Refining a minibinder against a bacterial DUF59 domain-containing protein

The target was a bacterial DUF59 domain-containing protein, or possibly one domain of it: MPSEHEHRDYFDFGGEPPPPETPDVERPEGEDDPALLEPVLEALRTVRDPEIPVNIVELGLIYELVAKKGGIVFVEMTLTTPACPVAQSMPGEVEKAALTVPGVNEVRVKLVWTPPWDRDRMTEEAKLELGLL

The starting design was a 94-residue minibinder: SLMEDLLDALAEIESDEELKRRMREIIDRYESERLLELAVRQAEKWASNPEQMRTLQRLYPGIYDVERVLRFARMLKELAVEFKPKARARRRSQ

Predicted starting complex, target first:
């Protein structure tokens, strides 16, 4: 009995089990293609969090964005909470958005939980839109 | 910001009496009728719109009780009615 209660404390992500980790997604290697970065970032601004009406770039959910020659894009991102009900669908939305950019042929999305997202990662513009400034 | 300080207090303080006292201290520290009016409007949006309420709760996980947000909005409106900028009260027309 007590050991099972202690296991529940391990799941402090809002009292639910941690979501399944994204499979180990490797950062691409090869020569950088920096010309793709701004178009991809702009495409990611079309992706909105379903609970917070702000795009994921302004929310500060994108931790790393890498673009390589050959059109390989890598996105490391998180969500506003590990208990987020859209954890399974958000990487697909990000992939779809990035694939709209001419020259992008493959998108790898890594969902991470460390460091945890904090509302202070939001831009000033996002905070203003949400009434926090 | 005024609203962020108010929401931090809401998330941390369980007693309504203690919360209202803290909110009054925060409001007095900012001494801004304009910021207070904006905060009242925003709190009313959160209180009256389920989507806005869900957004608030996602931003501040410690704020999980809709009834508390309703009471917070009411307290804020009451405090806004009580608010008198001290500098304006002292600047009487000659």
């Amino acid at each position: 009995m007590p050991s099972e209660h202690e296991h529940r404390d391990y799941f402090d992500f809002g009292g639910e089990p941690p979501p399944p980790e994204t499979p180990d997604v490797e950062r691409p290697e090869g020569e950088d293609d920096p010309a793709l970065l701004e178009p991809v970032l702009e495409a990611l601004r079309t992706v909105r969090d379903p609970e917070i009406p702000v795009n994921i770039v302004e929310l500060g959910l994108i931790y790393e964005l890498v673009a390589k020659k050959g059109g390989i894009v890598f996105v490391e991102m998180t969500l506003t909470t590990p208990a987020c009900p859209v954890a399974q669908s958000m990487p697909g939305e990000v992939e779809k958005a990035a694939l709209t950019v001419p020259g992008v042929n493959e998108v790898r999305v890594k969902l991470v939980w460390t460091p945890p997202w904090d509302r202070d990662r939001m831009t000033e513009e996002a905070k203003l839109e949400l009434g926090l400034l | 910001s005024l609203m962020e300080d108010l929401l931090d207090a809401l998330a941390e303080i369980e007693s309504d009496e203690e919360l209202k006292r803290r909110m009054r201290e925060i409001i007095d520290r900012y001494e801004s009728e304009r910021l207070l009016e904006l905060a009242v409007r925003q709190a009313e949006k959160w209180a009256s719109n389920p989507e806005q309420m869900r957004t608030l709760q996602r931003l501040y996980p410690g704020i999980y009780d809709v009834e508390r947000v309703l009471r917070f909005a009411r307290m804020l409106k009451e405090l806004a009615v009580e608010f008198k900028p001290k500098a304006r009260a002292r600047r009487r027309s000659q």

All structures and binding changes described here were computed, and none was measured.

The binder sat against two patches. Near the target's C-terminus, binder Ser1, Glu4, Gln42 and Trp46 met the tail formed by Gly131, Leu132 and Leu133, while binder Glu4 and Asp8 made salt bridges with target Lys127 and Arg119, respectively. Binder Tyr60 also engaged Arg119. At the other patch, binder Thr55 and Arg58 lay against the target loop carrying Glu51 and Ile52. Binder Leu59 spanned the two.

1. The first variant combined Gln42→Leu and Arg54→Asp. Binder Gln42, in helix 3, had rested on target Gly131, and Arg54, in helix 4, had grazed target Glu51. With both mutations present, the binder's hold was predicted to loosen sharply. No reliable pose emerged. Aspartate may have repelled Glu51, but this variant could not separate the two effects. The starting sequence remained the working design.

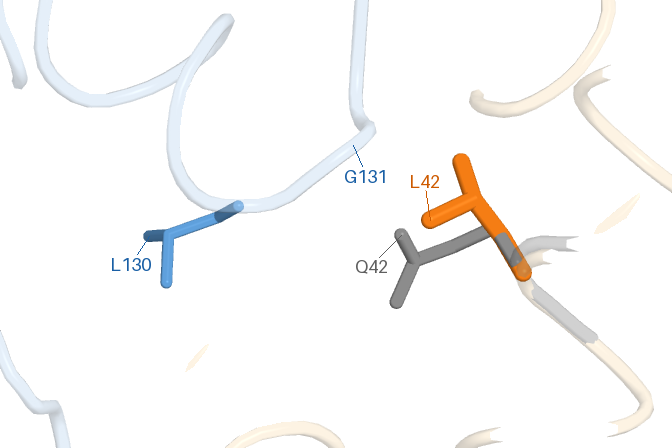
Gln42→Leu near target Leu130 and Gly131, with the variant laid onto the earlier pose, the old side chain gray, the new one orange and target residues blue. These views use one predicted model apiece and draw its polar contacts as dashes; the text counts only contacts that most of the models share.

2. Glu4→Asp came with Gln42→Ile. Besides pairing with target Lys127, Glu4 in helix 1 had touched Leu132 and lain near the like-charged Asp120, while binder Gln42 had met target Gly131. The pair was worth a look because it severely impaired modelled binding, and it was dropped. The binder could not be placed with confidence. A shorter acid might have fallen short of Lys127, though the isoleucine could equally have been responsible.

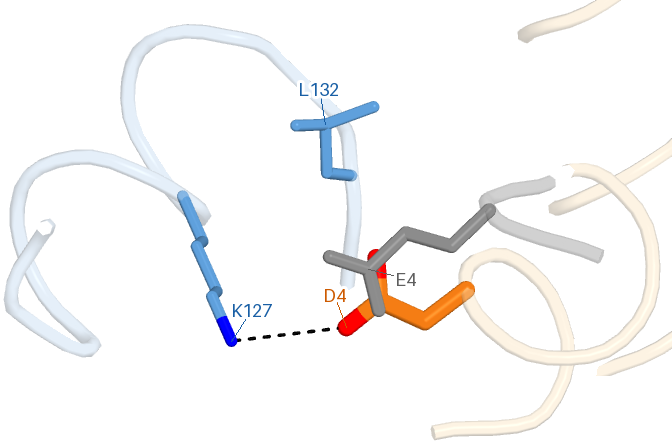
Glu4→Asp beside target Lys127 and Leu132.

3. Leu59→Phe altered a helix 4 residue nestled against target Ile52, Met122 and Leu130, with its backbone hydrogen-bonded to Arg119. The variant's affinity was estimated to be far lower than that of the working design, so leucine stayed. Its pose was uncertain, but the larger, rigid ring may not have fitted between the patches.

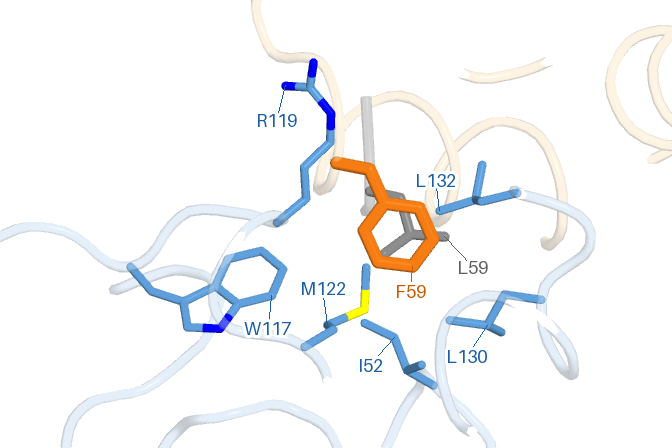
Leu59→Phe among target Ile52, Trp117, Arg119, Met122, Leu130 and Leu132.

4. Glu4→Trp replaced the acid that had paired with target Lys127 and leaned on Leu132. Once tryptophan was present, the binder's grip was expected to weaken greatly, and glutamate was retained. There was no dependable pose to inspect. Losing the salt bridge and adding bulk probably outweighed any relief of repulsion from target Asp120.

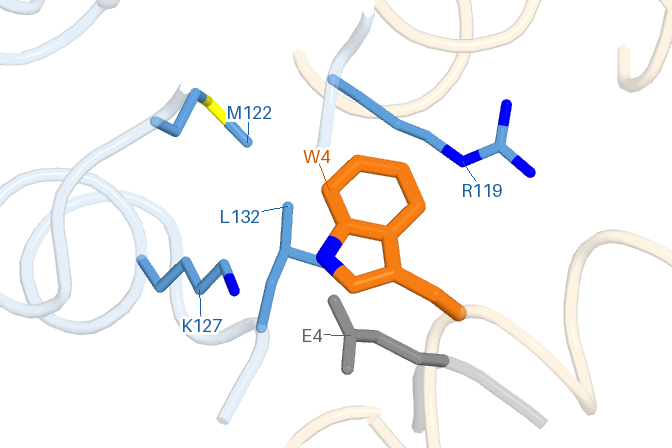
Glu4→Trp with target Arg119, Met122, Lys127 and Leu132.

5. Lys20→Phe was paired with Arg58→Ile. Lys20, in helix 2, had made no lasting target contact. Arg58, in helix 4, had lain across target Glu51, Ile52, Thr80 and Thr81, hydrogen-bonding to Thr80. The combination deserved attention because it improved predicted binding, and both mutations entered the working design. Ile58 kept those partners except Thr80, Phe20 stayed off the target, and binder Leu59 lost touch with target Ile52. A compact hydrophobic side chain may have suited the surface around Ile52, but neither mutation was tested alone.

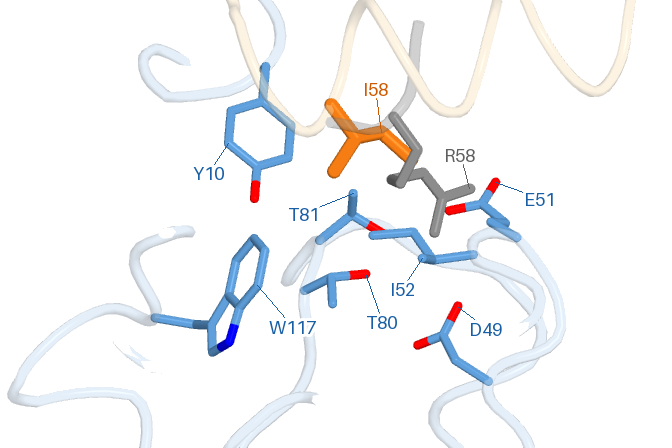
Arg58→Ile among target residues including Glu51, Ile52, Thr80 and Thr81.

6. Ser1→Ile changed the binder's first residue, which had touched target Leu133 and hydrogen-bonded to the backbones of Leu132 and Leu133. Estimated affinity fell below that of the working design, and serine was kept. Ile1 lay against both leucines without those hydrogen bonds, suggesting that this particular packing was a poor exchange for them.

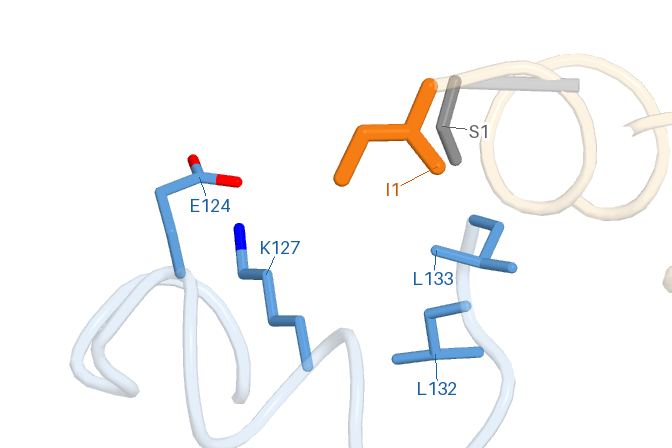
Ser1→Ile near target Glu124, Lys127, Leu132 and Leu133.

7. Trp46→Gln removed the helix 3 ring that had pressed against target Leu132. With glutamine there, the binder's hold was computed to slacken drastically, and the variant was discarded. Gln46 found no stable partner on the target, and binder Met3 also lost contact with Leu132. The broad indole probably gave that leucine a hydrophobic seat that a smaller, polar side chain could not supply.

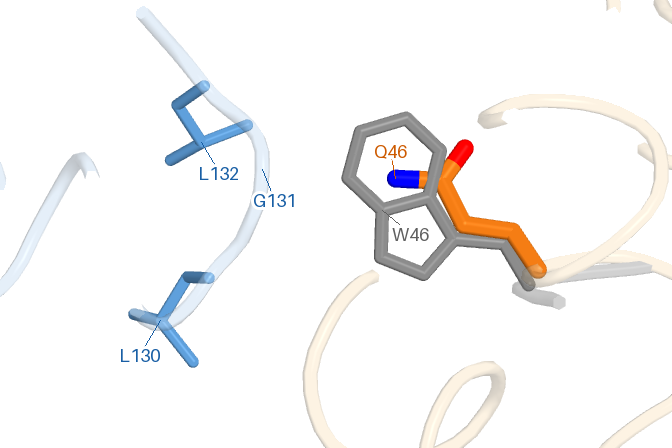
Trp46→Gln beside target Leu130, Gly131 and Leu132.

8. Leu2→Phe changed a helix 1 residue whose backbone had hydrogen-bonded to that of target Leu133. The mutation was informative because it hardly moved predicted binding, and it was not adopted. Phe2 made the same bond, as might be expected of a contact that did not involve the side chain.

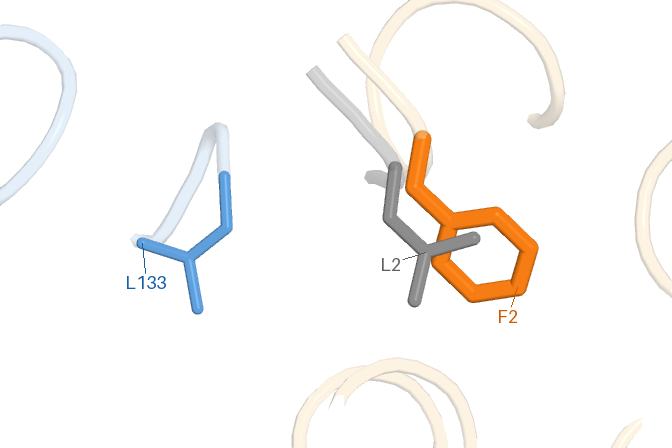
Leu2→Phe next to target Leu133.

9. Gln42→Leu was tried alone, again replacing the side chain that had rested on target Gly131. This variant's affinity was estimated to be lower than the working design's, so glutamine remained. Leu42 still touched Gly131, leaving the loss unexplained by contacts. A polar amide may have been a better neighbor for the exposed backbone of a glycine.

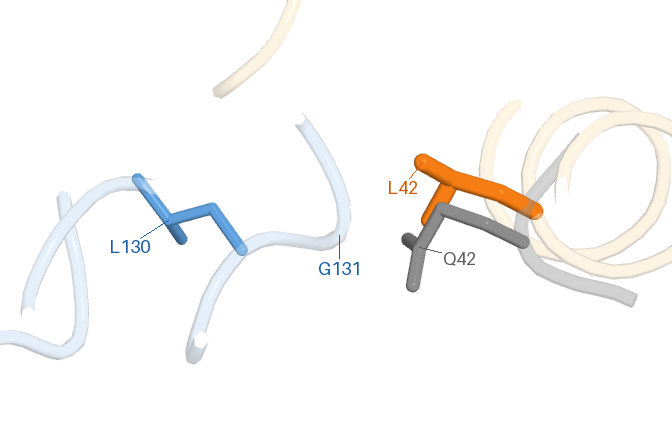
Gln42→Leu with target Leu130 and Gly131.

10. Thr55→Ile replaced a helix 4 residue that had hydrogen-bonded to the backbone of target Glu51 and touched Ile52. Provided isoleucine was present, the binder's hold was predicted to tighten, and the mutation joined the working design. Ile55 settled against target Pro53 instead, and binder Leu59 regained Ile52. Nonpolar contact with the proline ring apparently more than repaid the lost hydrogen bond.

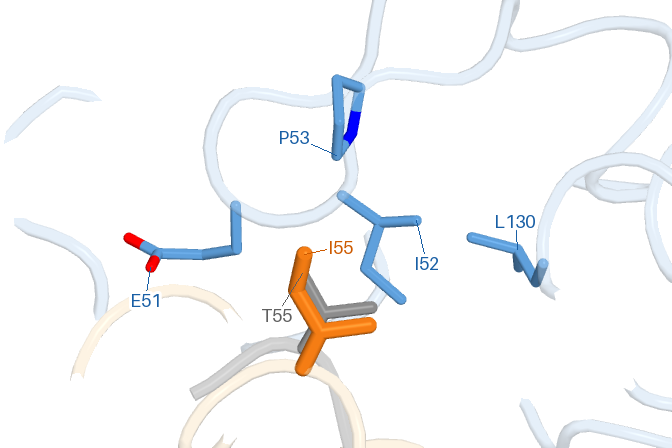
Thr55→Ile near target Glu51, Ile52, Pro53 and Leu130.

11. Ser1→Trp came with Tyr60→Gln. Ser1 had bonded to the backbone of target Leu132 and touched Leu133, while Tyr60, in the loop after helix 4, had lain against target Arg119 and hydrogen-bonded to it. The pair merited a look because it left modelled binding about the same, and neither was carried forward. Trp1 met target Glu124 and Leu133, and Gln60 kept a hydrogen bond to Arg119. Binder Glu4 gained a salt bridge to Arg119 and binder Leu2 a backbone bond to Leu133, while Leu59 lost target Ile52. Gains and losses may have cancelled.

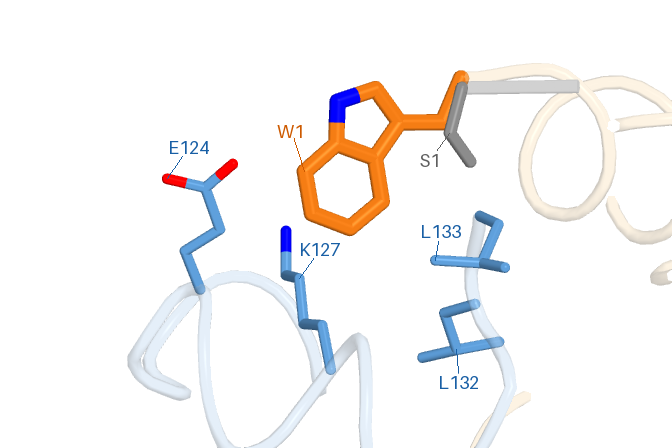
Ser1→Trp beside target Glu124, Lys127, Leu132 and Leu133.

12. Tyr60→Leu removed both the ring and the hydroxyl from the residue engaging target Arg119. Computed affinity was far below that of the working design, and tyrosine stayed. Leu60 made no persistent target contact, and binder Leu59 came away from target Ile52, Met122 and Leu130, although binder Glu4 gained a salt bridge to Arg119. A grip on Arg119 from position 60 may have helped seat the neighboring leucine.

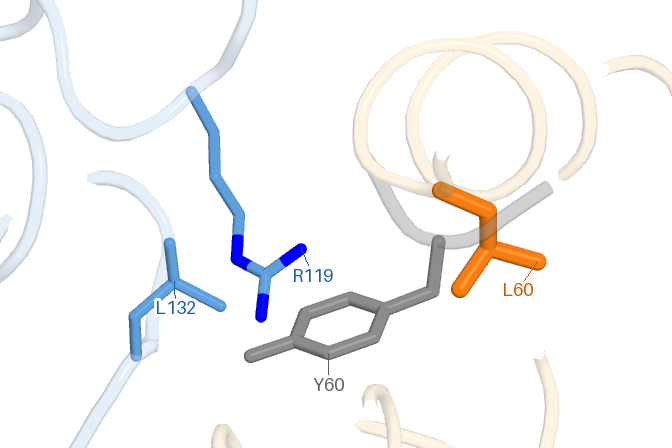
Tyr60→Leu with target Arg119 and Leu132.

13. Met3→Pro was combined with Arg54→His. Met3 had brushed target Gly131 and Leu132, and Arg54 had by now formed a salt bridge with target Glu51. With both mutations in place, the hold was expected to loosen greatly, and they were rejected. Pro3 had no steady contact with the target, His54 hydrogen-bonded to Glu51, and binder Leu59 picked up packing against target Arg119. Proline may have disturbed the start of helix 1, or the lost salt bridge may have mattered, or both.

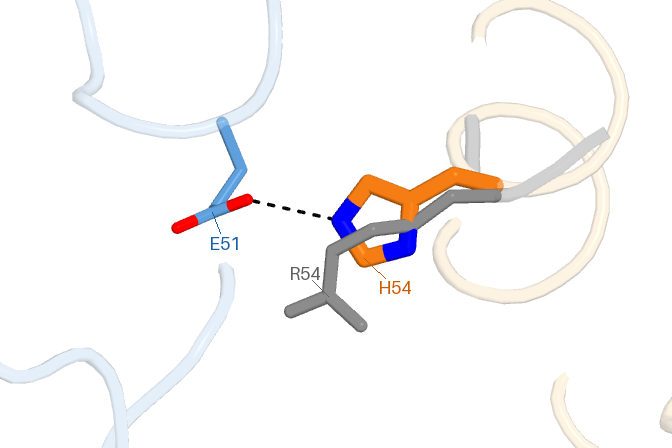
Arg54→His next to target Glu51.

14. Tyr60→Phe took only the hydroxyl from the side chain that had both touched and hydrogen-bonded to target Arg119. It was instructive because predicted binding scarcely changed, and the working design kept tyrosine. Phe60 lay against Arg119 and target Leu132, and the binder's first three residues gained hydrogen bonds to the backbone of target Leu133. Taken with the glutamine and leucine variants, this suggested that position 60 needed some contact with Arg119, whether through a ring or a hydrogen bond.

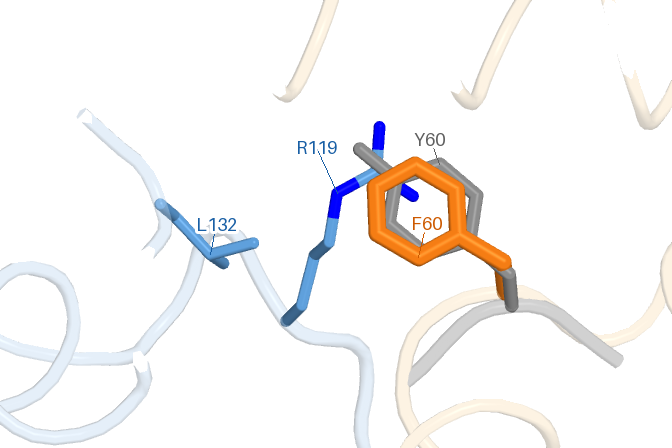
Tyr60→Phe near target Arg119 and Leu132, with the old binder laid onto the new pose.

15. Leu70→Glu altered a helix 5 residue that had made no sustained contact with the target. The variant's affinity was estimated to be higher than that of the working design, which it replaced. Glu70 also stayed clear of the target, but binder Met3 gained a backbone hydrogen bond to target Leu133, and binder Leu38 came to rest on the same residue. Binder Leu59 lost target Ile52. The benefit was presumably indirect, perhaps through a small shift of the helices.

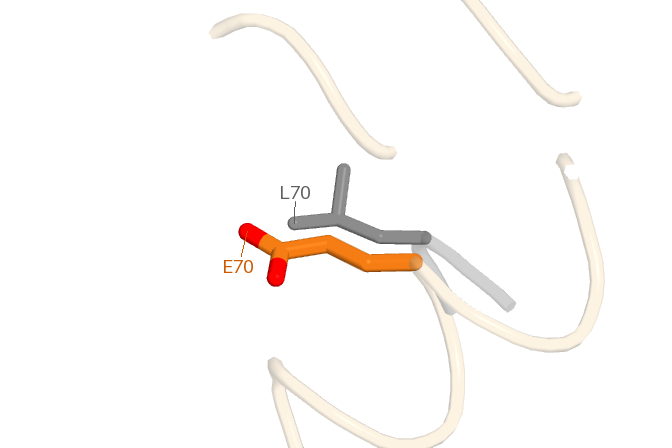
Leu70→Glu, with no target residue close enough to be drawn.

16. Arg74→Glu reversed the charge of another helix 5 residue with no regular partner on the target. With this mutation present, the binder's grip was predicted to stay much as it was, and arginine was retained. Glu74 likewise remained outside the interface, suggesting that extra negative charge on this helix was not enough by itself.

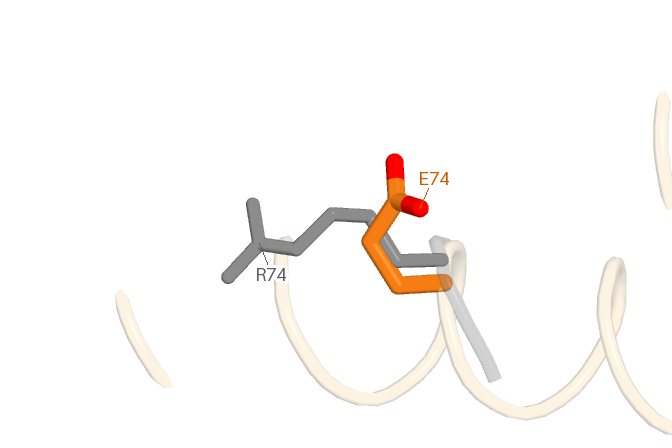
Arg74→Glu, with no target residue near enough to show.

The best design was variant 15, which carried Lys20→Phe, Thr55→Ile, Arg58→Ile and Leu70→Glu. It had a confidently modelled interface and was predicted to bind far better than the starting design.

Its sequence was: SLMEDLLDALAEIESDEELFRRMREIIDRYESERLLELAVRQAEKWASNPEQMRILQILYPGIYDVERVERFARMLKELAVEFKPKARARRRSQ

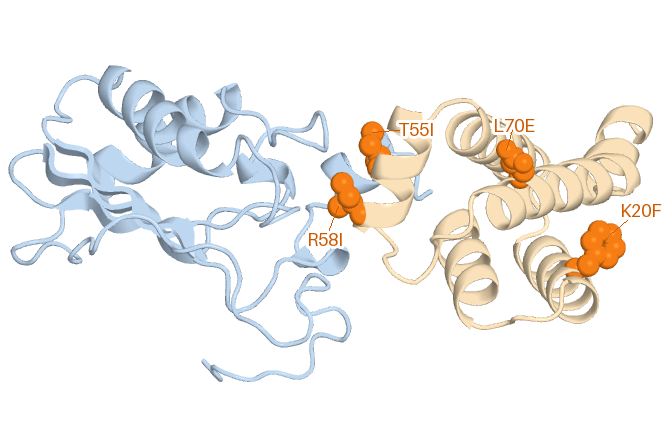
The whole final complex, with the target pale blue, the binder pale orange and the side chains that differ from the start as orange spheres.

Overall, the predictions favored a binder that cradled the target's C-terminal tail. That meant a large aromatic, Trp46, against target Leu132 and polar Gln42 beside target Gly131. Binder Ser1 and Met3 hydrogen-bonded to the tail's backbone, with Leu38 against target Leu133. Nearby, the acids Glu4 and Asp8 paired with target Lys127 and Arg119, although Asp8 was never varied. Binder position 59 favored leucine against target Met122 and Leu130, and position 60 a side chain able to engage Arg119, such as tyrosine or phenylalanine.

On the target loop from Glu51 to Pro53, the favored design offered hydrophobic Ile55 and Ile58 beside positively charged Arg54, with the clearest evidence for Ile55. Away from the interface, glutamate was preferred to leucine at binder position 70. The predictions argued against isoleucine at position 1, tryptophan at 4, leucine at 42 or 60, glutamine at 46 and phenylalanine at 59. Proline at 3, aspartate at 4, isoleucine at 42 and replacements for Arg54 were also suspect, though each was tried only alongside another mutation.